# Substitutions in a minibinder against ureidoglycolate hydrolase

The target is ureidoglycolate hydrolase from Basidiobolus meristosporus CBS 931.73, possibly one domain of it.

Target sequence: MTQYLTAIPVTRENFAPYGDVVCAHDGPFISANQGTAQRYNHVATCTNNRETEKSDVPKANPNLCVFRCKPATQIPFPIKLLERHPYSSQCFVPMATERPSKGYLVIVALNGKDDKPDLSTMKAFTFARNQGVNYGAGIWHHPMVALEELTDFGCIVWENKVPHHDCNIVEIGGDYKTHIPGYRAASPSTKL

Starting binder: GIDVDEVYNFKKSDIKILKRQDNSILALLKYKGKWKEAILYKMDGEYLAYLIEDDKELLLKKR

Computed backbone of the complex, before any changes:
Amino acid sequence: MTQYLTAIPVTRENFAPYGDVVCAHDGPFISANQGTAQRYNHVATCTNNRETEKSDVPKANPNLCVFRCKPATQIPFPIKLLERHPYSSQCFVPMATERPSKGYLVIVALNGKDDKPDLSTMKAFTFARNQGVNYGAGIWHHPMVALEELTDFGCIVWENKVPHHDCNIVEIGGDYKTHIPGYRAASPSTKL
Amino acid sequence: GIDVDEVYNFKKSDIKILKRQDNSILALLKYKGKWKEAILYKMDGEYLAYLIEDDKELLLKKR
């Protein structure tokens, strides 16, 4: 009865239905800083749809924050809920720590016709530590899952402080799990 | 590459497919005389199986 996914390494192409991979890449760049840097423009589409909504709804403002995440203690990883930000993209960029992990787990799904996650589109990805993730507005995703080590993520999202405008949460029916090739479960003794 | 716990040499009769999924196959593998649930997948040109109960990663080689 358990349904098993297997996380695969992310690419810009296989993630495109859900959002963006934030990294230097093989595409075009601009020479910057008098030749000591390469700037990759527009690697992600950041969206704030609350500026164009009804005028009686509070305007959303950017919230630049840090998520400090404990590493997963179970593999295969249980997928118990998904959340979305219906009016905002949400970008996470891993930050270097004393003991950086080699990557992290991302689980995403498209919105279905019933305004719930379409589980037939649910996929699991591994992102490397040099790859950020940008979830498109309204894309269903699991909360950030660190792997093997405590991981900090810089995060930007637009919020208007009305709870159901900022985040929707759905519990996943059934028994879904994902294998995560190349990673081991962390000890439960890891503390924040 | 994926670190593996052992190389598993198999015949077709050692594998029973239960369900095909987007990028993996749920199967029963005959492992040390017992049928065990496993997730079969391909990565980096290799065929692999994860034995769920045993928490073991196998590199699959056809006999």
């Amino acid at each position: 009865m358990t349904q098993y996914l297997t996380a695969i390494p992310v690419t810009r192409e296989n993630f495109a239905p859900y959002g963006d991979v934030v990294c230097a890449h093989d595409g075009p760049f601009i020479s910057a800083n008098q030749g000591t840097a390469q700037r990759y423009n527009h690697v992600a589409t950041c969206t704030n749809n609350r500026e164009t909504e009804k005028s009686d709804v509070p305007k959303a403002n950017p919230n630049l924050c840090v998520f400090r995440c404990k590493p997963a203690t179970q593999i295969p990883f249980p997928i118990k809920l998904l959340e979305r930000h219906p009016y905002s993209s949400q970008c996470f960029v891993p930050m270097a720590t004393e003991r950086p992990s080699k990557g992290y787990l991302v689980i995403v799904a498209l919105n279905g016709k019933d305004d719930k996650p379409d589980l037939s589109t649910m996929k699991a990805f591994t992102f490397a530590r040099n790859q950020g993730v940008n979830y498109g507005a309204g894309i269903w995703h699991h909360p950030m899952v660190a792997l093997e080590e405590l991981t900090d993520f810089g995060c930007i999202v637009w919020e208007n402080k009305v709870p159901h405008h900022d985040c929707n949460i759905v519990e996943i029916g059934g028994d879904y799990k994902t294998h995560i090739p190349g990673y081991r479960a962390a000890s439960p003794s890891t503390k924040l | 590459g994926i670190d593996v716990d052992e190389v598993y040499n198999f015949k077709k009769s050692d594998i029973k497919i239960l369900k095909r999924q987007d990028n993996s196959i749920l199967a029963l593998l005959k492992y040390k005389g017992k049928w065990k649930e496993a997730i079969l997948y391909k990565m980096d040109g290799e065929y692999l199986a994860y034995l769920i109960e045993d928490d073991k990663e196998l590199l699959l080689k056809k006999r």

All structures and binding effects here are computed estimates, and none was measured.

## Step 1

The binder received D to Q at position 22, N to F at 23, M to A at 43 and D to E at 55. On the target, D22 had formed a salt bridge with K123, N23 had touched I8, M43 had rested against P9 and P181, and D55 had grazed R184.

The variant was a poorer predicted binder and was dropped. Q22 only brushed K123, F23 leaned on that lysine, and neither A43 nor E55 kept a lasting contact. Losing methionine's nonpolar cover over the prolines may have hurt, but no substitution was isolated.

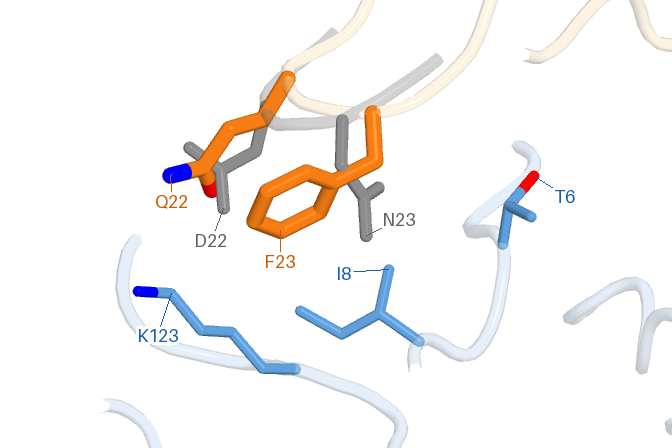
Binder positions 23 (N to F) and 22 (D to Q), old side chains gray and new ones orange, with target T6, I8 and K123 in blue. Throughout, dashed lines are the polar contacts of just the one model drawn; the text counts only contacts that most of the models share.

## Step 2

The starting binder underwent D to E at position 54, a loop site with no persistent target contact.

Predicted affinity was essentially unchanged, so the starting design remained the running best. E54 also stayed off the target, which probably made its extra length unimportant. Binder K19 lost its hydrogen bond to target Q3 at no evident cost.

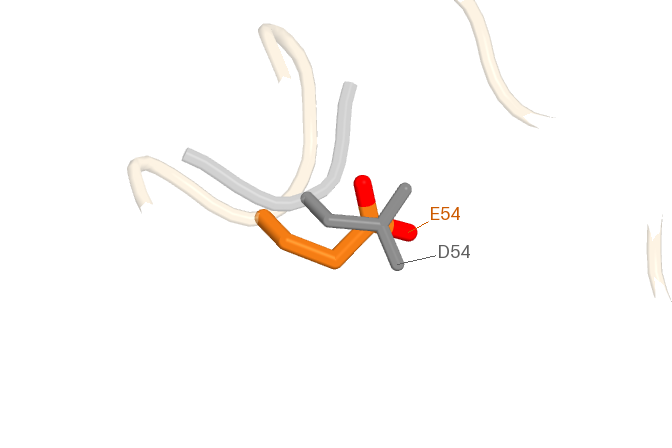
D to E at binder position 54, with no target residue near enough to draw.

## Step 3

D to N at position 22 neutralized the binder loop residue that had paired with target K123.

This was predicted to strengthen binding, and the variant became the running best. N22 lay against target L5, and its neighbors gained contacts along the same target strand: Q21 with Q3, N23 with T6, and S24 with Y4. The binder gave up the K19 bond to Q3 and the N23 contact with I8. Releasing the salt bridge may have let the loop settle along the strand, a better fit than an exposed charge pair offered.

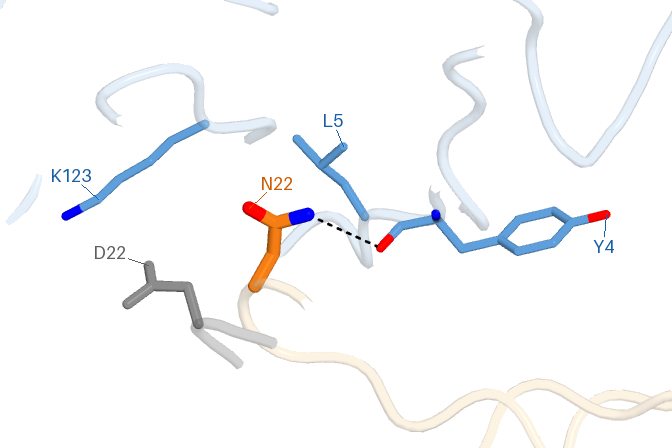
D to N at binder position 22, with target Y4, L5 and K123.

## Step 4

The substitutions were D to L at position 5, Y to F at 41, D to P at 55 and E to Y at 57. Binder D5 had formed a salt bridge with target R184, which D55 grazed. Binder Y41 had contacted T6, H179 and P181, and E57 had hydrogen-bonded to H179.

The calculation strongly disfavored the set, and no reliable complex emerged. Removing the acids facing R184 and H179 was a plausible cause, though the lost hydroxyl or a proline within a strand could also have contributed.

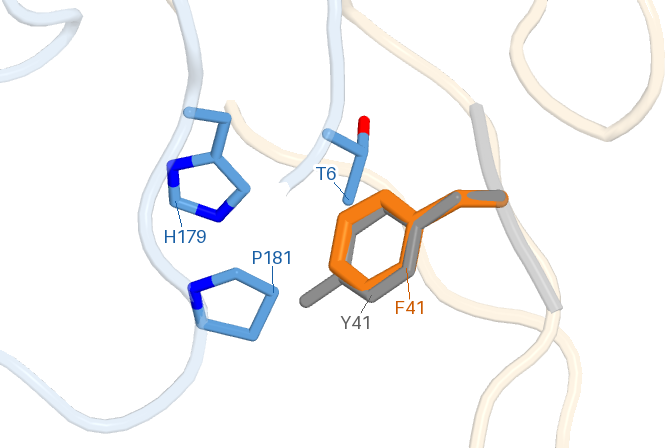
Y to F at binder position 41, overlaid on the earlier pose, with target T6, H179 and P181.

## Step 5

E to R at position 57 reversed the charge of the binder strand residue hydrogen-bonded to target H179.

Predicted affinity decreased sharply, and the binder could not be placed with confidence. A carboxylate can accept a hydrogen bond from histidine, whereas arginine is a bulkier, positive donor. The site probably favored an acidic acceptor.

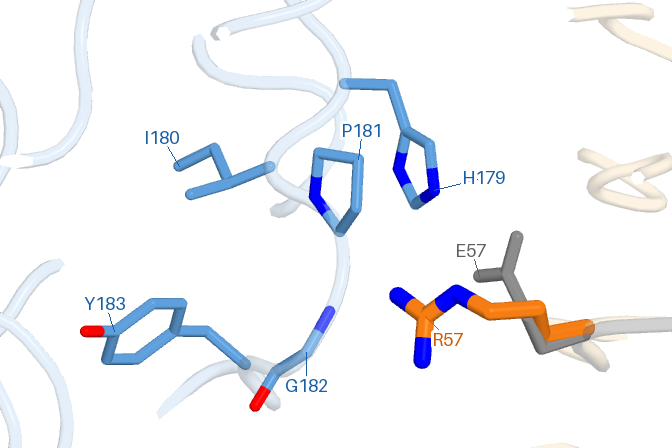
E to R at binder position 57, overlaid on the earlier pose, with target H179, I180, P181, G182 and Y183.

## Step 6

D to E at position 5 lengthened the binder's salt-bridge partner for target R184.

The variant was inferior by the score, and D5 stayed. E5 still formed the bridge, so the contacts did not explain the decline. Perhaps the more flexible side chain cost more to hold in place.

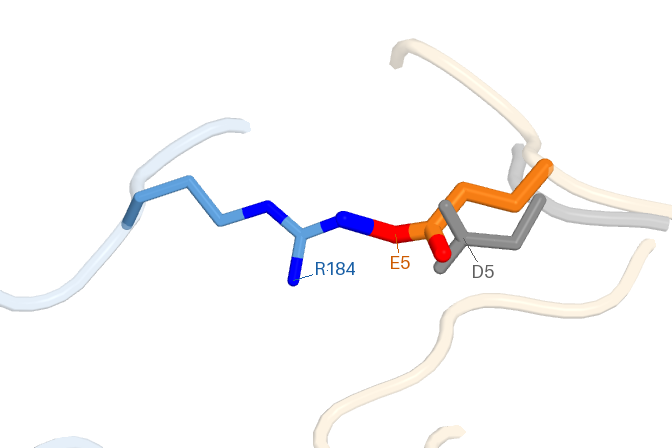
D to E at binder position 5, with target R184.

## Step 7

This step combined D to N at position 5, N to Y at 23, D to S at 55 and E to Q at 57. Binder D5 and, marginally, D55 had met target R184. Binder N23 had hydrogen-bonded to the T6 backbone, and E57 to H179.

The result was a much poorer predicted binder with no dependable pose. Amides retain an acid's shape without its charge, so weakened attraction was one possible cause and crowding by Y23 another.

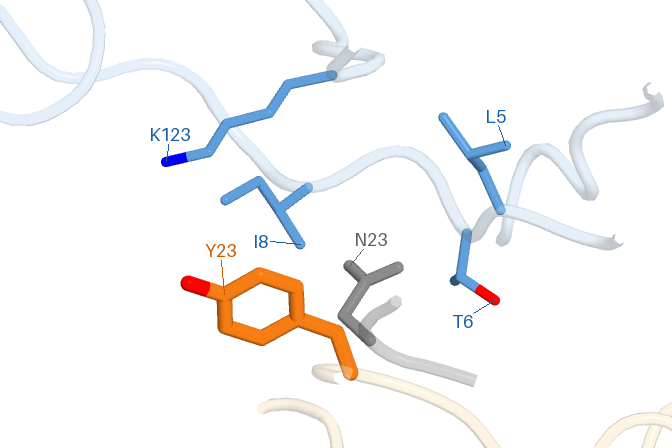
N to Y at binder position 23, overlaid on the earlier pose, with target L5, T6, I8 and K123.

## Step 8

The binder took N to S at position 23, S to W at 24, M to F at 43 and D to Y at 55. N23 and S24 had both hydrogen-bonded to target T6, with S24 also nestled against Y4 and L5. Binder M43 had covered I8, P9 and P181, while D55 skimmed R184.

Together these were predicted to weaken binding greatly, leaving the pose uncertain. Tryptophan may have been too large for serine's snug site, although its effect could not be separated from the rest.

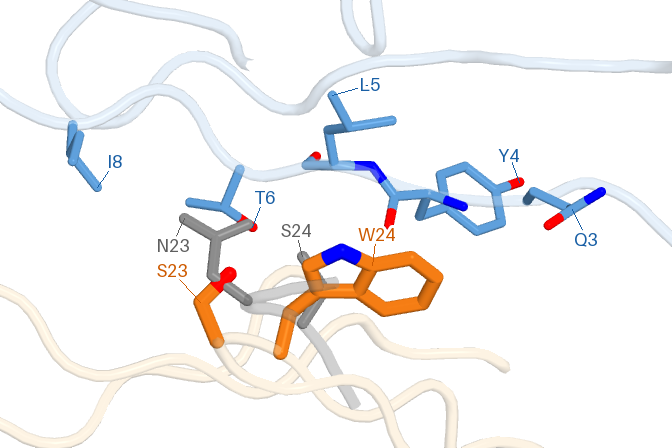
Binder positions 24 (S to W) and 23 (N to S), overlaid on the earlier pose, with target Q3, Y4, L5, T6 and I8.

## Step 9

Q to R at position 21 replaced a binder loop residue that had touched target Q3 and Y4 and hydrogen-bonded to the Y4 backbone.

This single substitution was heavily disfavored by the calculation, which found no convincing pose. A neutral amide can both donate and accept hydrogen bonds, and the longer, charged arginine probably fitted less well beside the target strand.

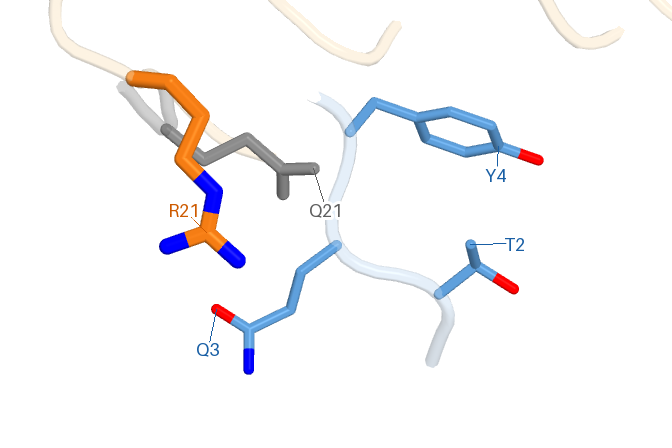
Q to R at binder position 21, overlaid on the earlier pose, with target T2, Q3 and Y4.

## Step 10

Next came K to S at position 19, I to F at 39, Y to R at 50 and E to Q at 57. On the target, K19 had brushed M1 and Q3, I39 had pressed against Y4, Y50 had lain against P76 and H179, and E57 had bonded to H179.

Predicted affinity fell steeply, and the binding arrangement was unresolved. The set altered two partners of H179 and added bulk beside Y4, and either could have disrupted the fit.

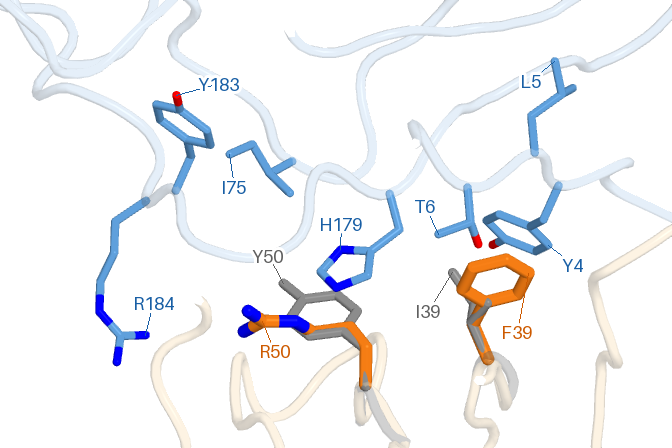
Binder positions 39 (I to F) and 50 (Y to R), overlaid on the earlier pose, with target Y4, L5, T6, I75, H179, Y183 and R184.

## Step 11

The substitutions were Q to I at position 21, N to L at 23, D to L at 55 and E to Q at 57. Binder Q21 and N23 had bonded to the target backbone at Y4 and T6, D55 had grazed R184, and E57 had bonded to H179.

The variant was far inferior by the score and lacked a trustworthy pose. Hydrocarbon side chains cannot hydrogen-bond, so the target backbone may have lost partners, though E57 lost its charge at the same time.

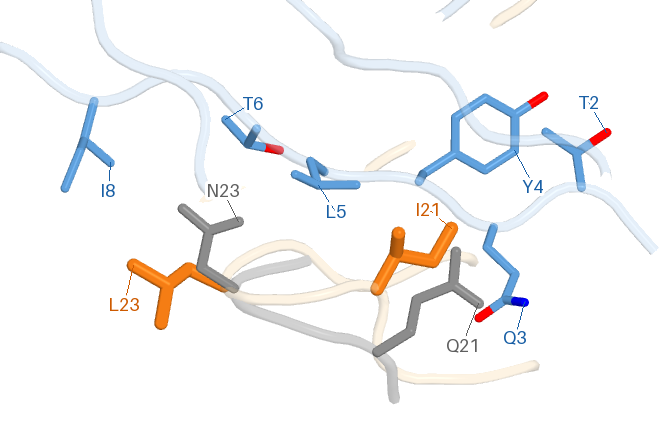
Binder positions 23 (N to L) and 21 (Q to I), overlaid on the earlier pose, with target T2, Q3, Y4, L5, T6 and I8.

## Step 12

This step made Q to M at position 21, N to E at 22, N to S at 23 and Y to M at 41. The three binder loop residues had lined target Q3 through T6, while Y41 spanned T6, H179 and P181.

Binding was predicted to weaken severely, with no settled pose. Returning an acid to position 22 may have undone the gain of step 3, but the other loop substitutions and the missing ring were also candidates.

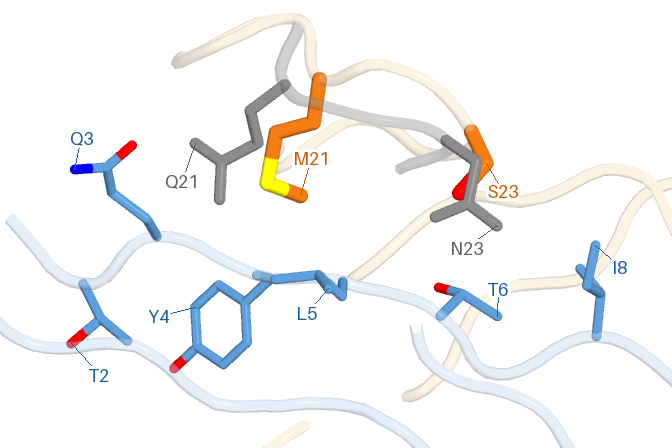
Binder positions 21 (Q to M) and 23 (N to S), overlaid on the earlier pose, with target T2, Q3, Y4, L5, T6 and I8.

## Step 13

The binder received D to E at position 5, K to P at 19, Y to F at 50 and I to E at 52. On the target, D5 had paired with R184, K19 had skimmed M1 and Q3, Y50 had met P76 and H179, and I52 had touched Y4 and P76.

This was a far poorer predicted binder, and its placement was unreliable. E5 had already been unfavorable alone. A charge at nonpolar position 52 or a strand-distorting proline at 19 may have added to the cost.

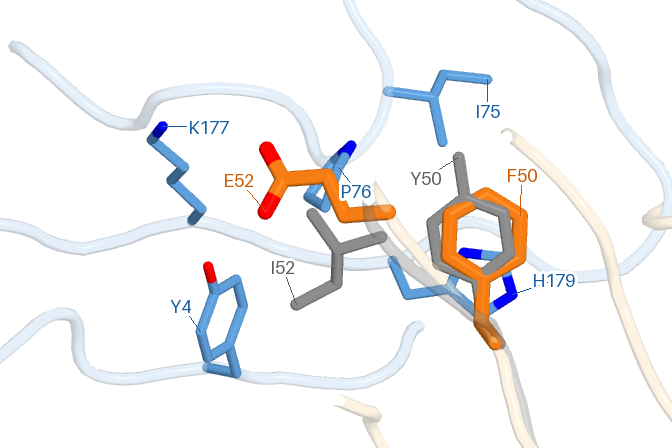
Binder positions 50 (Y to F) and 52 (I to E), overlaid on the earlier pose, with target Y4, I75, P76, K177 and H179.

## Step 14

Y to N at position 50 removed the binder ring that had rested against target P76 and H179.

Predicted affinity decreased greatly, and Y50 was retained. N50 still touched H179 but no longer reached P76. Aromatic faces sit well against proline, and the small amide probably could not span both residues.

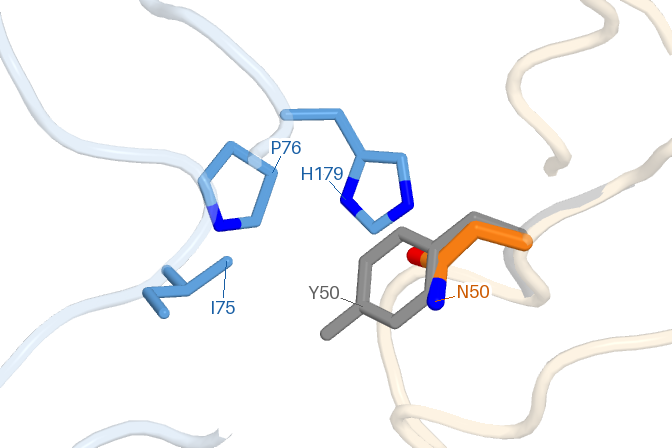
Y to N at binder position 50, with target I75, P76 and H179.

## Step 15

The substitutions were N to P at position 9, K to S at 19, L to N at 26 and K to E at 34. Binder N9 and K34 had made no lasting target contact, K19 had brushed M1 and Q3, and L26 had touched M1 and Y4.

The calculation favored this variant, which became the running best. P9 and E34 stayed off the target, S19 grazed M1, and N26 kept the contact with Y4. Binder E37 gained a hydrogen bond to Y4 and I39 reached P76, while N22 left L5 and N23 lost its packing against T6 but kept its backbone hydrogen bond. A more polar setting for the Y4 hydroxyl may have helped, though no single substitution could be credited.

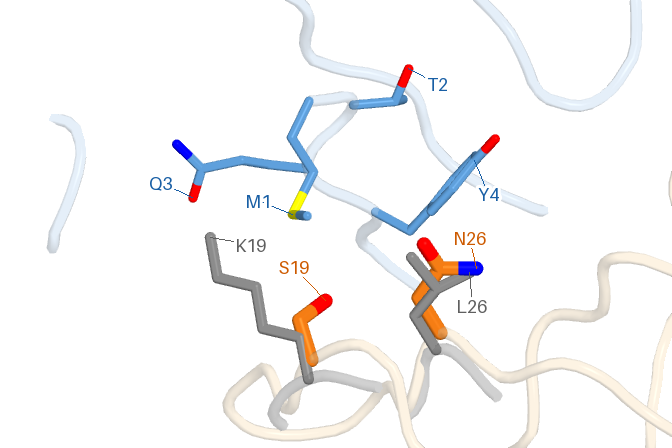
Binder positions 26 (L to N) and 19 (K to S), with target M1, T2, Q3 and Y4.

## What the predictions favor

The overall best design carried the substitutions of steps 3 and 15. It was a far better predicted binder than the start, with a confidently modelled interface.

Final binder: GIDVDEVYPFKKSDIKILSRQNNSINALLKYKGEWKEAILYKMDGEYLAYLIEDDKELLLKKR

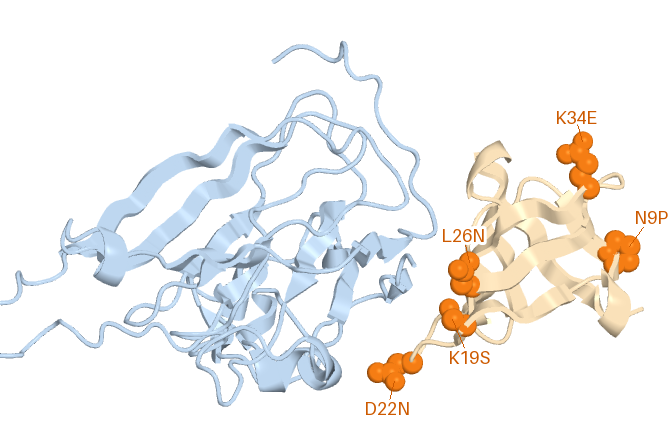
The final complex, with the target pale blue, the binder pale orange and side chains that differ from the start as orange spheres.

Along the target's Y4 to T6 strand, the predictions favored compact, neutral, polar binder residues. N23 and S24 hydrogen-bonded to T6, and asparagine outperformed aspartate at position 22. Target Y4 was surrounded by binder S24, N26, I39 and I52, with E37 supplying a hydrogen bond.

The target's prolines and H179 were matched by aromatic and nonpolar side chains. Binder Y50 covered I75, P76 and H179, Y41 spanned T6, H179 and P181, M43 met I8, P9 and P181, and I2 touched P181. Two binder acids completed the interface, D5 facing R184 and E57 facing H179.

Single substitutions argued against arginine at binder positions 21 and 57, a longer acid at 5, and a small amide at 50. Bulky or greasy residues in the loop from 21 to 24, and a charge at 52, also looked best avoided, though that evidence came from combined substitutions.